Target, a DUF2007 domain-containing protein from Gammaproteobacteria: MKLVYTHESKILVDSVRLLLEENGISTTLRNEFSSSAVGELSPIDTWPEVWVDEHSYLRATKVIDAMNSQIEERAWRCSGCGEENEATFEICWNCLKERVE

Starting binder, a nanobody (VHH), numbered sequentially rather than by an antibody scheme: QVQLVESGGGSVQAGGSLRLSCAASGVTIINYNMGWFRQAPGKQREFVAAILAFYGNTYYADSVKGRFTITRDNAKNTMYLQMDSLKPEDTAVYYCNANRRDADGERYNYWGQGTQVTVSS

Here is the predicted structure of the unmutated complex.
Amino acid sequence: MKLVYTHESKILVDSVRLLLEENGISTTLRNEFSSSAVGELSPIDTWPEVWVDEHSYLRATKVIDAMNSQIEERAWRCSGCGEENEATFEICWNCLKERVE
Amino acid sequence: QVQLVESGGGSVQAGGSLRLSCAASGVTIINYNMGWFRQAPGKQREFVAAILAFYGNTYYADSVKGRFTITRDNAKNTMYLQMDSLKPEDTAVYYCNANRRDADGERYNYWGQGTQVTVSS
Repeated sequence: MKLVYTHESKILVDSVRLLLEENGISTTLRNEFSSSAVGELSPIDTWPEVWVDEHSYLRATKVIDAMNSQIEERAWRCSGCGEENEATFEICWNCLKERVE
Repeated sequence: QVQLVESGGGSVQAGGSLRLSCAASGVTIINYNMGWFRQAPGKQREFVAAILAFYGNTYYADSVKGRFTITRDNAKNTMYLQMDSLKPEDTAVYYCNANRRDADGERYNYWGQGTQVTVSS
């Protein structure tokens, strides 16, 4: 098995695991219980981790790379009404027109 | 097959609270931008709140900011809208929406059937 994703946020790690599973990639979660006994956030070496079988590794990294590319896109302006919208949202918040490339 | 089913609507006095639910099937909601929109009689459907795919950043219309809270429960595949300090102008049919673009650039846009919220003065 190979590590494909880790982050201090359990929510983000769980999101990536669910994304991979939706794309037909089986995952194993490690360190999911590594928070401190007093509830403080843990050091980097105890972060939750998503692991995949070696045969799925390349596919998994491509799915994660596509996710990261979409998150880092710039905000867009609606062609119908001019409203600026968040990069990942695919309909305009103001007029409901679908985003155009 | 994708379905978004809203529930939790009803009638309440001004100043009251309601919690709307949007139960999703056929999609995994963590992977979608999720939103609440509303439509009063004779008006256009308008934005209420959104929670973005993955990181879950939230956004609110100015008219509801501080009174409404959008959340999601990924384990139940359900989005919620907690509505506090309700006003008569919040009376509308509330719709949930799921939208995203996949790795190949294909766009998806799904709507629920709506749930009625009525706020009496």

The target site has a helical part, including Leu12, Ser15, Leu19, Glu22, Met67 and Ile71, and a loop part, where Phe89, Ile91, Trp93 and Leu96 lie among several glutamates. The starting binder meets the helices mainly with CDR1 and CDR2, and the loops with all three CDRs and its framework. Every structure and binding change here comes from a computer model, not a measurement. Substitutions are always in the binder and are made on the current lead, initially the starting design.

## Round 1

I'm tempted to drop Thr28Arg/Ile30Leu/Asn109Phe from the panel. Would that mean missing a better binder?

Prediction: No, drop it; modelled binding declines. In CDR1, Thr28 and Ile30 rest on target Leu18 and Ser15, while Asn109 in CDR3 meets target Ile91. The model cannot place the variant reliably, and no single substitution can be blamed.

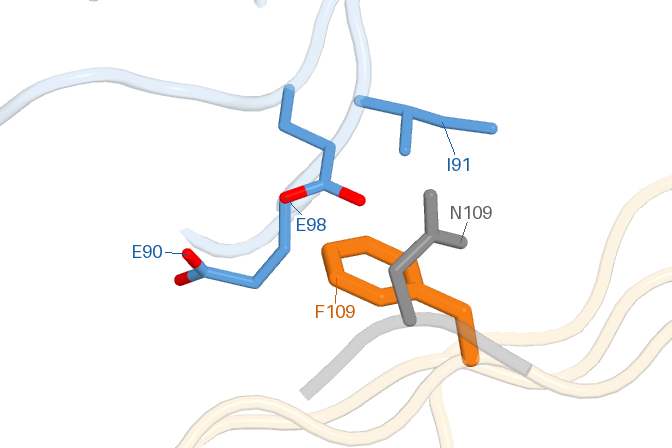
Asn109Phe near target Glu90, Ile91 and Glu98, with the old side chain gray, the new one orange and target residues blue. In every panel, a dashed line is a polar contact in that particular model; a bond that most other predictions lack is treated as absent in the text.

## Round 2

I need a binder at least as good as the current lead. Does Asn99Gln clear that bar?

Prediction: No, it falls short. Asn99 in CDR3 lies against target Glu90 and hydrogen-bonds to its backbone. Glutamine keeps the amide but is a carbon longer, which may not fit these surroundings; the pose is too uncertain to tell.

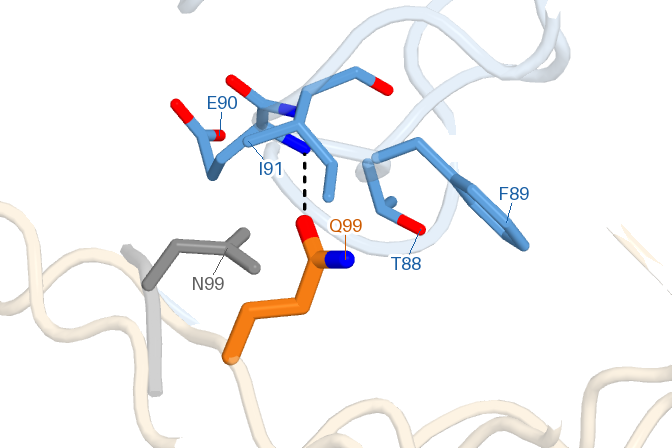
Asn99Gln beside target Thr88, Phe89, Glu90 and Ile91.

## Round 3

If you tried Ala103His, what outcome for binding would you anticipate?

Prediction: A decline. Ala103 in CDR3 only grazes the target's helical Ala66. Histidine adds a bulky polar ring, but with no dependable model of the complex, the cause stays open.

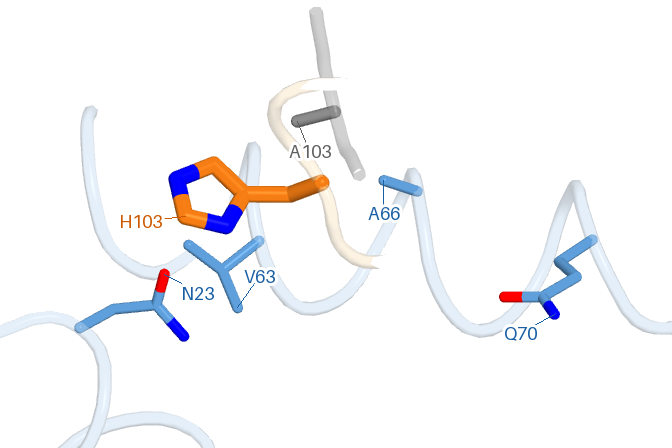
Ala103His near target Asn23, Val63, Ala66 and Gln70.

## Round 4

Would leaving Asn33Gly/Leu52Asn/Asn99Gln off the panel mean missing a better binder?

Prediction: Yes, keep it; modelled binding is far better, and this becomes the current lead. In CDR1, Gly33 gives up asparagine's hydrogen bonds to target Thr88 and most of its contact with Phe89. In CDR2, position 52 trades packing on target Phe89 for a hydrogen bond to Glu86. Gln99 now lies against target Phe89 and Ile91 and bonds to the backbone of Glu90 and Ile91.

Since Asn99Gln alone fares worse, its effect depends on its companions or is outweighed by them. Glycine may make room for the longer glutamine to reach the target loop, but the credit belongs to the combination.

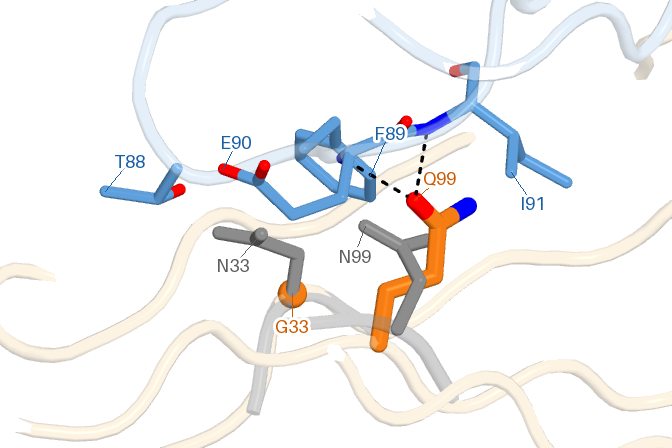
Asn99Gln and Asn33Gly beside target Thr88, Phe89, Glu90 and Ile91.

## Round 5

Is Gly33Asn/Asn52Leu/Asp104Tyr at least as good as the current lead?

Prediction: No, it falls far short, and its placement is uncertain. The variant restores the original residues facing target Thr88 and Phe89, and removes the charge by which Asp104 in CDR3 pairs with target Lys62. This echoes round 2, where Gln99 also accompanies Asn33 and Leu52, though Tyr104 may contribute.

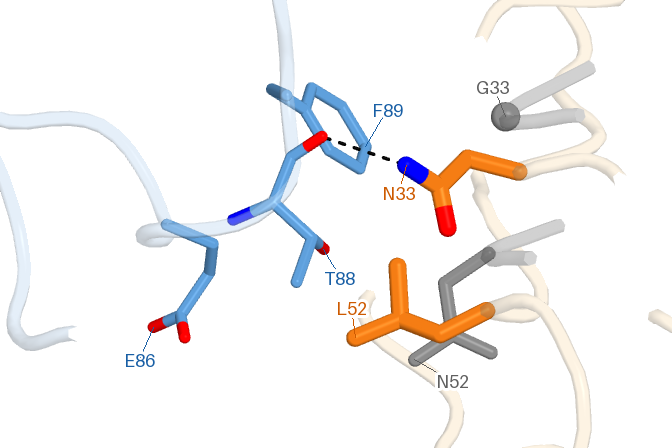
Asn52Leu and Gly33Asn near target Glu86, Thr88 and Phe89.

## Round 6

What would you anticipate from Tyr32Gly/Gly33Ser/Ile51Tyr?

Prediction: A large decline, with no trustworthy pose. In the current lead, Tyr32 in CDR1 hydrogen-bonds to target Glu22, while Gly33 and CDR2's Ile51 brush target Phe89. Losing the tyrosine hydroxyl or crowding Phe89 could each be responsible.

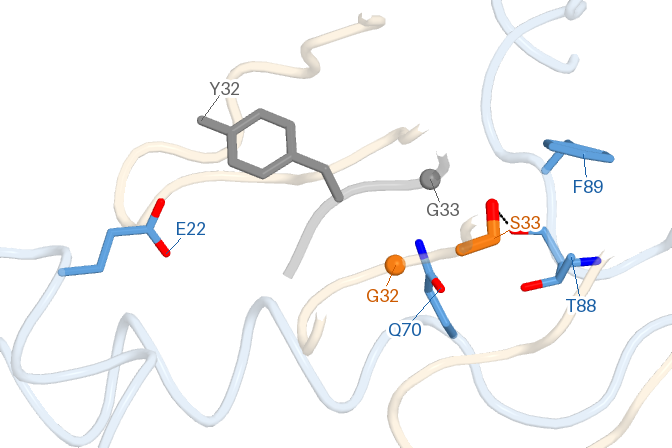
Gly33Ser and Tyr32Gly near target Glu22, Gln70, Thr88 and Phe89.

## Round 7

I'm tempted to skip Tyr32Arg. Would I miss a better binder?

Prediction: No; computed binding declines. Arginine turns the hydrogen bond with target Glu22 into a salt bridge, so the contacts do not explain the loss. Perhaps the tyrosine ring helps CDR1 hold its shape.

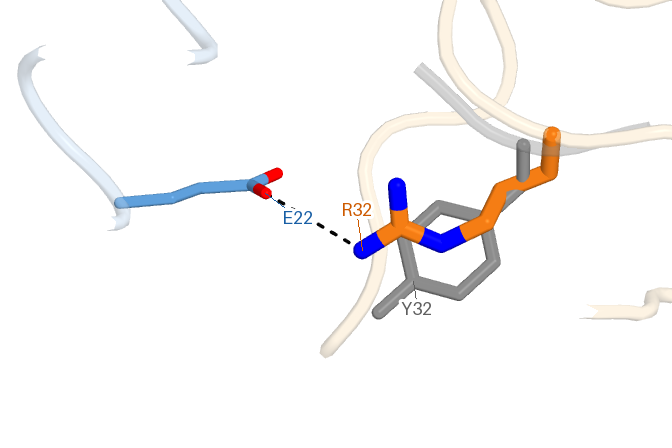
Tyr32Arg beside target Glu22.

## Round 8

Does Arg101His meet the bar set by the current lead?

Prediction: No, it misses by a wide margin. Arg101 in CDR3 forms salt bridges with target Glu73 and Glu90, despite the like charge of target Arg99 nearby. His101 hydrogen-bonds to both glutamates and contacts target Gln70, but is shorter and largely neutral. The lost charge pairing probably matters, and binder Arg107 and Asn109 also lose packing on target Arg99 and Ile91.

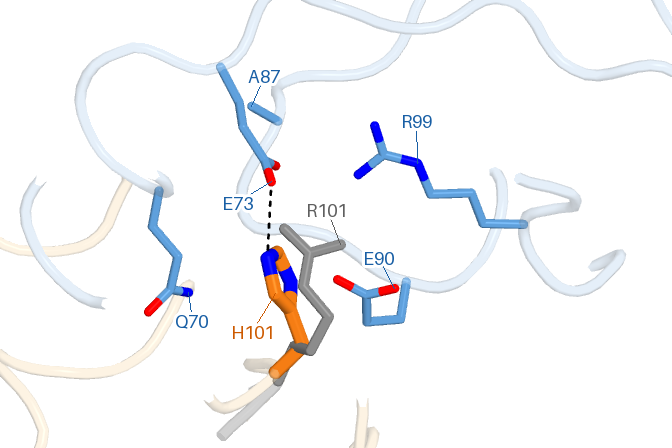
Arg101His among target Gln70, Glu73, Glu90 and Arg99.

## Round 9

If you tried Ala53Asp/Tyr59Arg/Arg101Pro, how would you expect binding to respond?

Prediction: A steep decline. In CDR2, Ala53 sits against target Thr88 and bonds to it through the backbone, while Tyr59 lies on target Glu86 and Trp93. The variant puts charges at both positions and removes the arginine that pairs with target Glu73 and Glu90. No clear binding mode emerges, and the effects cannot be separated.

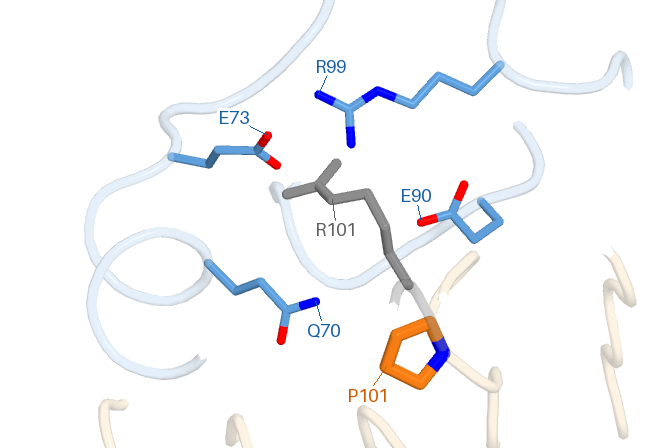
Arg101Pro near target Gln70, Glu73, Glu90 and Arg99.

## Round 10

Would dropping Ile30Glu/Gly33Thr/Tyr55His cost me a better binder?

Prediction: No, drop it; modelled binding falls sharply. Glu30 gains a hydrogen bond to target Ser15 but loses isoleucine's packing on Asp14 and Leu18. His55 in CDR2 keeps target Ile71 but loses Leu12. Thr33 hydrogen-bonds to target Thr88, while binder Asn52 lets go of Glu86. The new polar contacts apparently do not repay the lost packing and the rearrangement near the target loop.

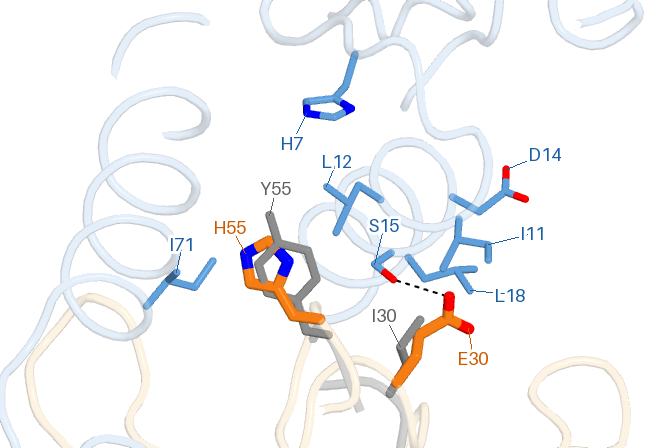
Ile30Glu and Tyr55His near target Leu12, Asp14, Ser15, Leu18 and Ile71.

## Round 11

I need to match the current lead or better. Does Tyr55Trp/Tyr59Asn/Arg107Asn do that?

Prediction: No, it falls far short, and the model finds no convincing arrangement. The ring facing target Leu12 and Ile71 grows, and the ring on target Trp93 disappears. In CDR3, Arg107 pairs with target Glu90 and bonds to the backbone of target Arg99; short, neutral asparagine cannot form that salt bridge. Any of these changes could hurt.

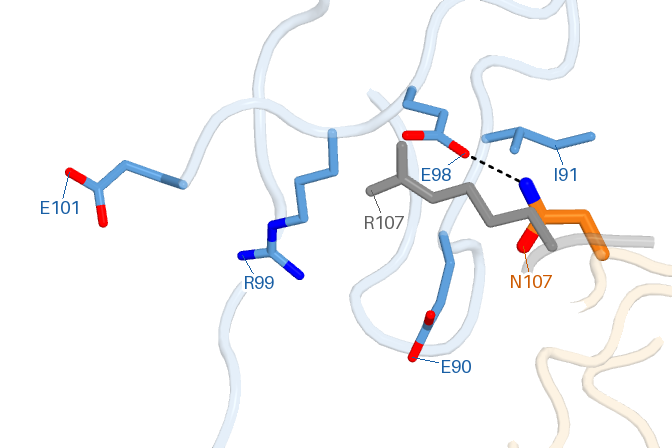
Arg107Asn near target Glu90, Ile91, Arg99 and Glu101.

## Round 12

What outcome would you anticipate for Arg101Tyr?

Prediction: A large decline. The variant has no reliable pose, but tyrosine cannot reproduce arginine's salt bridges to target Glu73 and Glu90. As with histidine, a ring seems a poor replacement for a long, flexible cation.

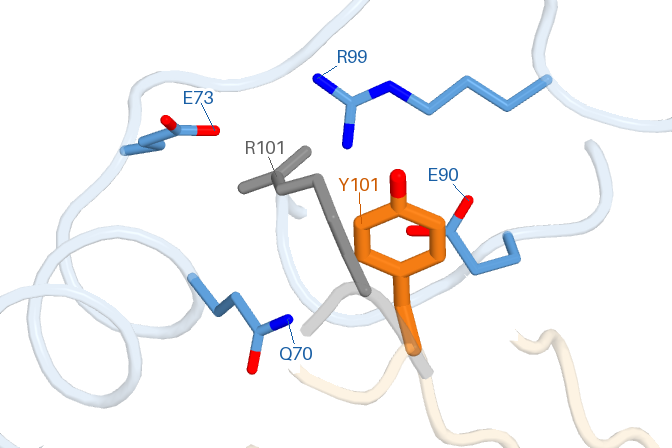
Arg101Tyr near target Gln70, Glu73, Glu90 and Arg99.

## Round 13

I'm tempted to drop Asn31Leu. Would that mean missing a better binder?

Prediction: Yes, keep it; modelled binding improves, making this the current lead. Both residues at this CDR1 position lie against target Leu19, and leucine is plausibly the better match for that nonpolar neighbour. The gain comes even though binder Ile30 loses contact with target Asp14 and binder Asp104 loses its salt bridge to Lys62.

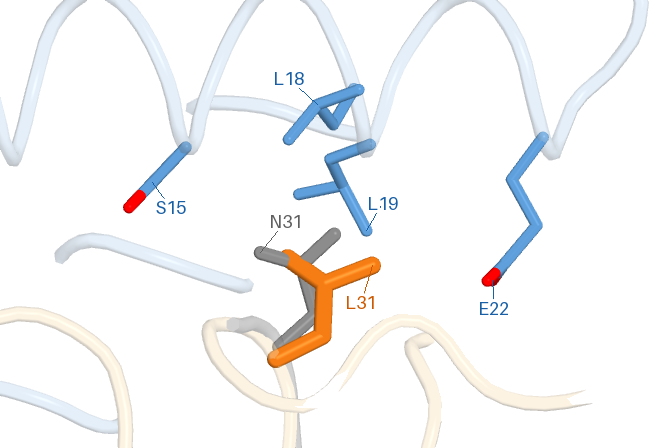
Asn31Leu beside target Ser15, Leu18, Leu19 and Glu22.

## Round 14

Does Ala103Leu clear the bar of the current lead?

Prediction: Yes, it roughly matches it, though it is not carried forward. Where alanine just reaches target Ala66, leucine settles against Leu19, Val63 and Ala66. The added hydrophobic contact brings no clear gain, for reasons the contacts do not reveal.

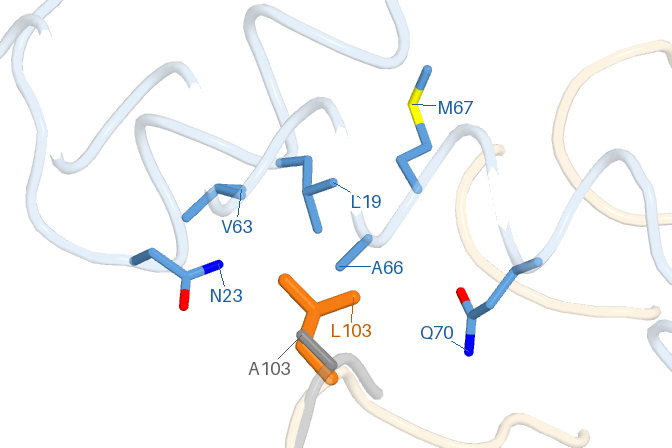
Ala103Leu among target Leu19, Val63, Ala66 and Met67.

## Round 15

If you tried Asn52Glu, what would you expect?

Prediction: A decline. Asn52 hydrogen-bonds to target Glu86 and rests against it. Glutamate loses both contacts and places a negative charge near another, so repulsion is a likely cause.

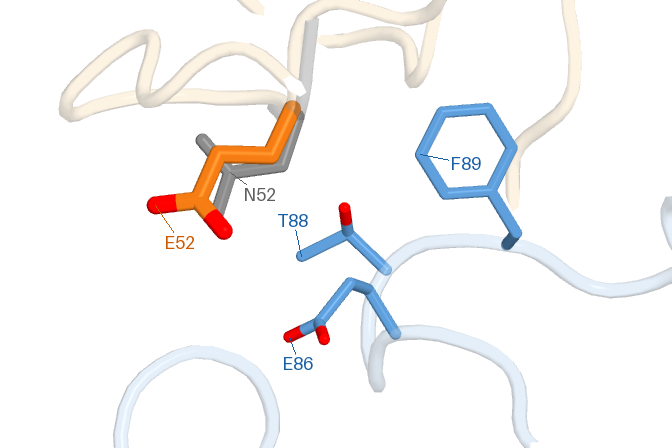
Asn52Glu near target Glu86, Thr88 and Phe89.

## Round 16

Would I miss a better binder by setting Arg101Gln aside?

Prediction: No; computed binding weakens. In the current lead, Arg101 forms a salt bridge with target Glu90 and a backbone hydrogen bond to Gln70. Glutamine keeps only the packing on Glu90. Together with histidine and tyrosine, this suggests that the position needs its positive charge.

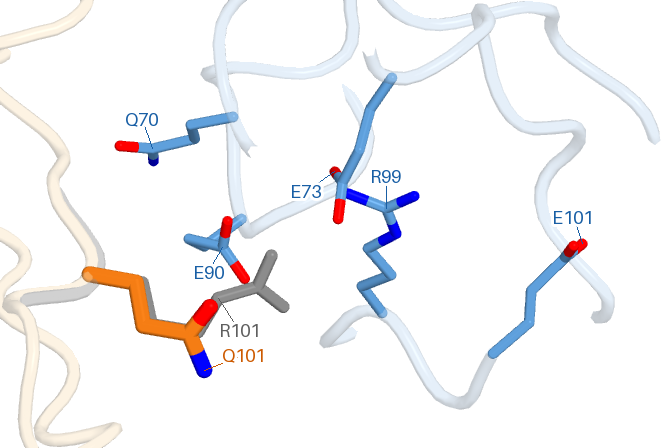
Arg101Gln near target Gln70, Glu73, Glu90 and Arg99.

## Round 17

I need something no worse than the current lead. Does Ala50Met qualify?

Prediction: Yes, it is about equal, and the current lead stays. Ala50 in CDR2 touches target Phe89 and Trp93, whereas methionine keeps only Phe89. Binder Tyr59 gains contact with Phe89, but binder Phe37 loses Trp93 and Asn52 loses Glu86. The changes seem to balance, which suggests that the hydrogen bond from Asn52 is dispensable.

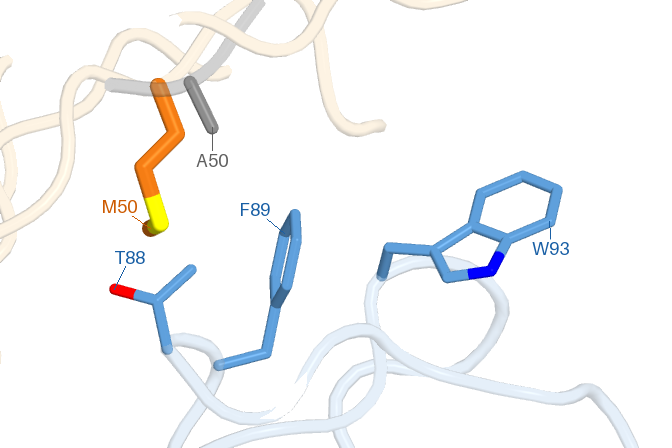
Ala50Met beside target Thr88, Phe89 and Trp93.

## Round 18

What would you anticipate for binding with Gly33Ile?

Prediction: A large decline, with the complex left uncertain. Glycine only skims target Thr88 and Phe89, and a branched side chain probably crowds them or binder Gln99. This isolates position 33, and agrees with the poor showing of the combinations that put asparagine, serine or threonine there.

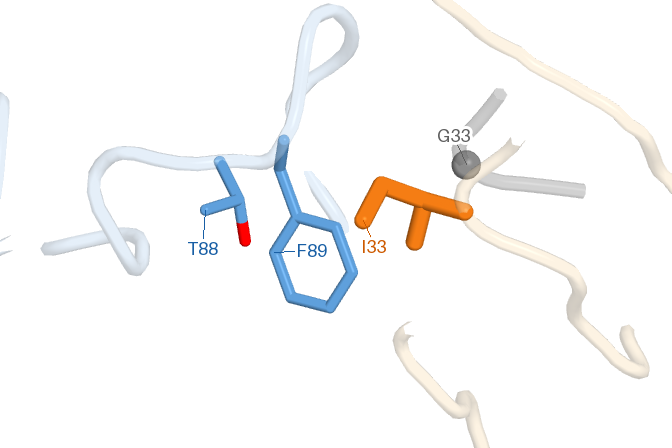
Gly33Ile beside target Thr88 and Phe89.

## Round 19

I'm tempted to drop Ala103His on the current lead. Would that mean missing a better binder?

Prediction: Yes, keep it; modelled binding improves, and it is carried forward. Histidine rests against target Val63, replacing alanine's faint contact with Ala66. Leucine reaches Val63 too without a gain, so that contact alone is no explanation. The same substitution fares worse in round 3, so its effect evidently depends on the changes adopted since.

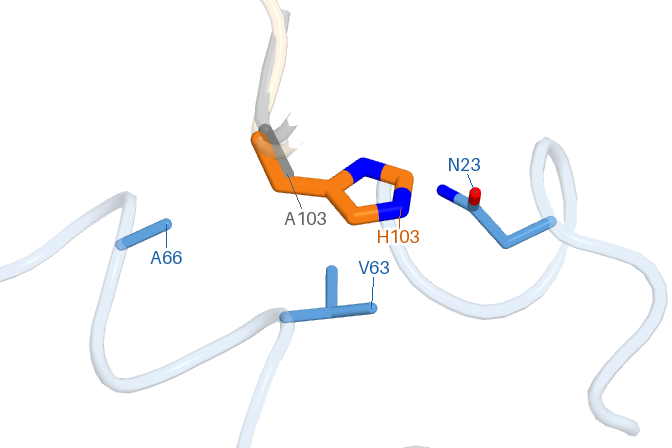
Ala103His near target Asn23, Val63 and Ala66.

## What the target wants

The best design overall carries Asn31Leu/Asn33Gly/Leu52Asn/Asn99Gln/Ala103His. It has a confidently modelled interface and is predicted to bind far better than the start.

Final sequence: QVQLVESGGGSVQAGGSLRLSCAASGVTIILYGMGWFRQAPGKQREFVAAINAFYGNTYYADSVKGRFTITRDNAKNTMYLQMDSLKPEDTAVYYCNAQRRDHDGERYNYWGQGTQVTVSS

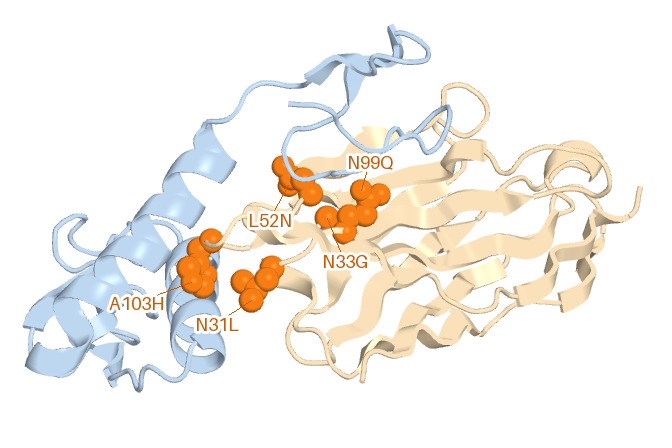
The whole final complex, with the target pale blue, the binder pale orange and side chains that differ from the start as orange spheres.

Along the target's Thr88 to Ile91 loop, the predictions favor glycine at binder position 33 together with Gln99, whose amide reaches the target backbone. Neutral Asn52 suits target Glu86, and position 50 accepts alanine or methionine. Target Glu73 and Glu90 call for arginine at binder position 101. Binder Arg107 also pairs with Glu90, though it is never varied alone.

On the helices, the predictions favor nonpolar Leu31 against target Leu19, tyrosine over arginine at binder position 32, and His103 beside target Val63 once the other substitutions are present. Binder Ile30, Phe54 and Tyr55 add packing on the helices, while Phe37, Phe47, Tyr59 and Trp111 cover target Trp93 and Leu96; their individual contributions are untested.

The predictions argue against bulk at binder position 33, a negative charge at 52 and an uncharged residue at 101. They also caution against judging a substitution by added contacts alone, or assuming that it behaves alike in every background.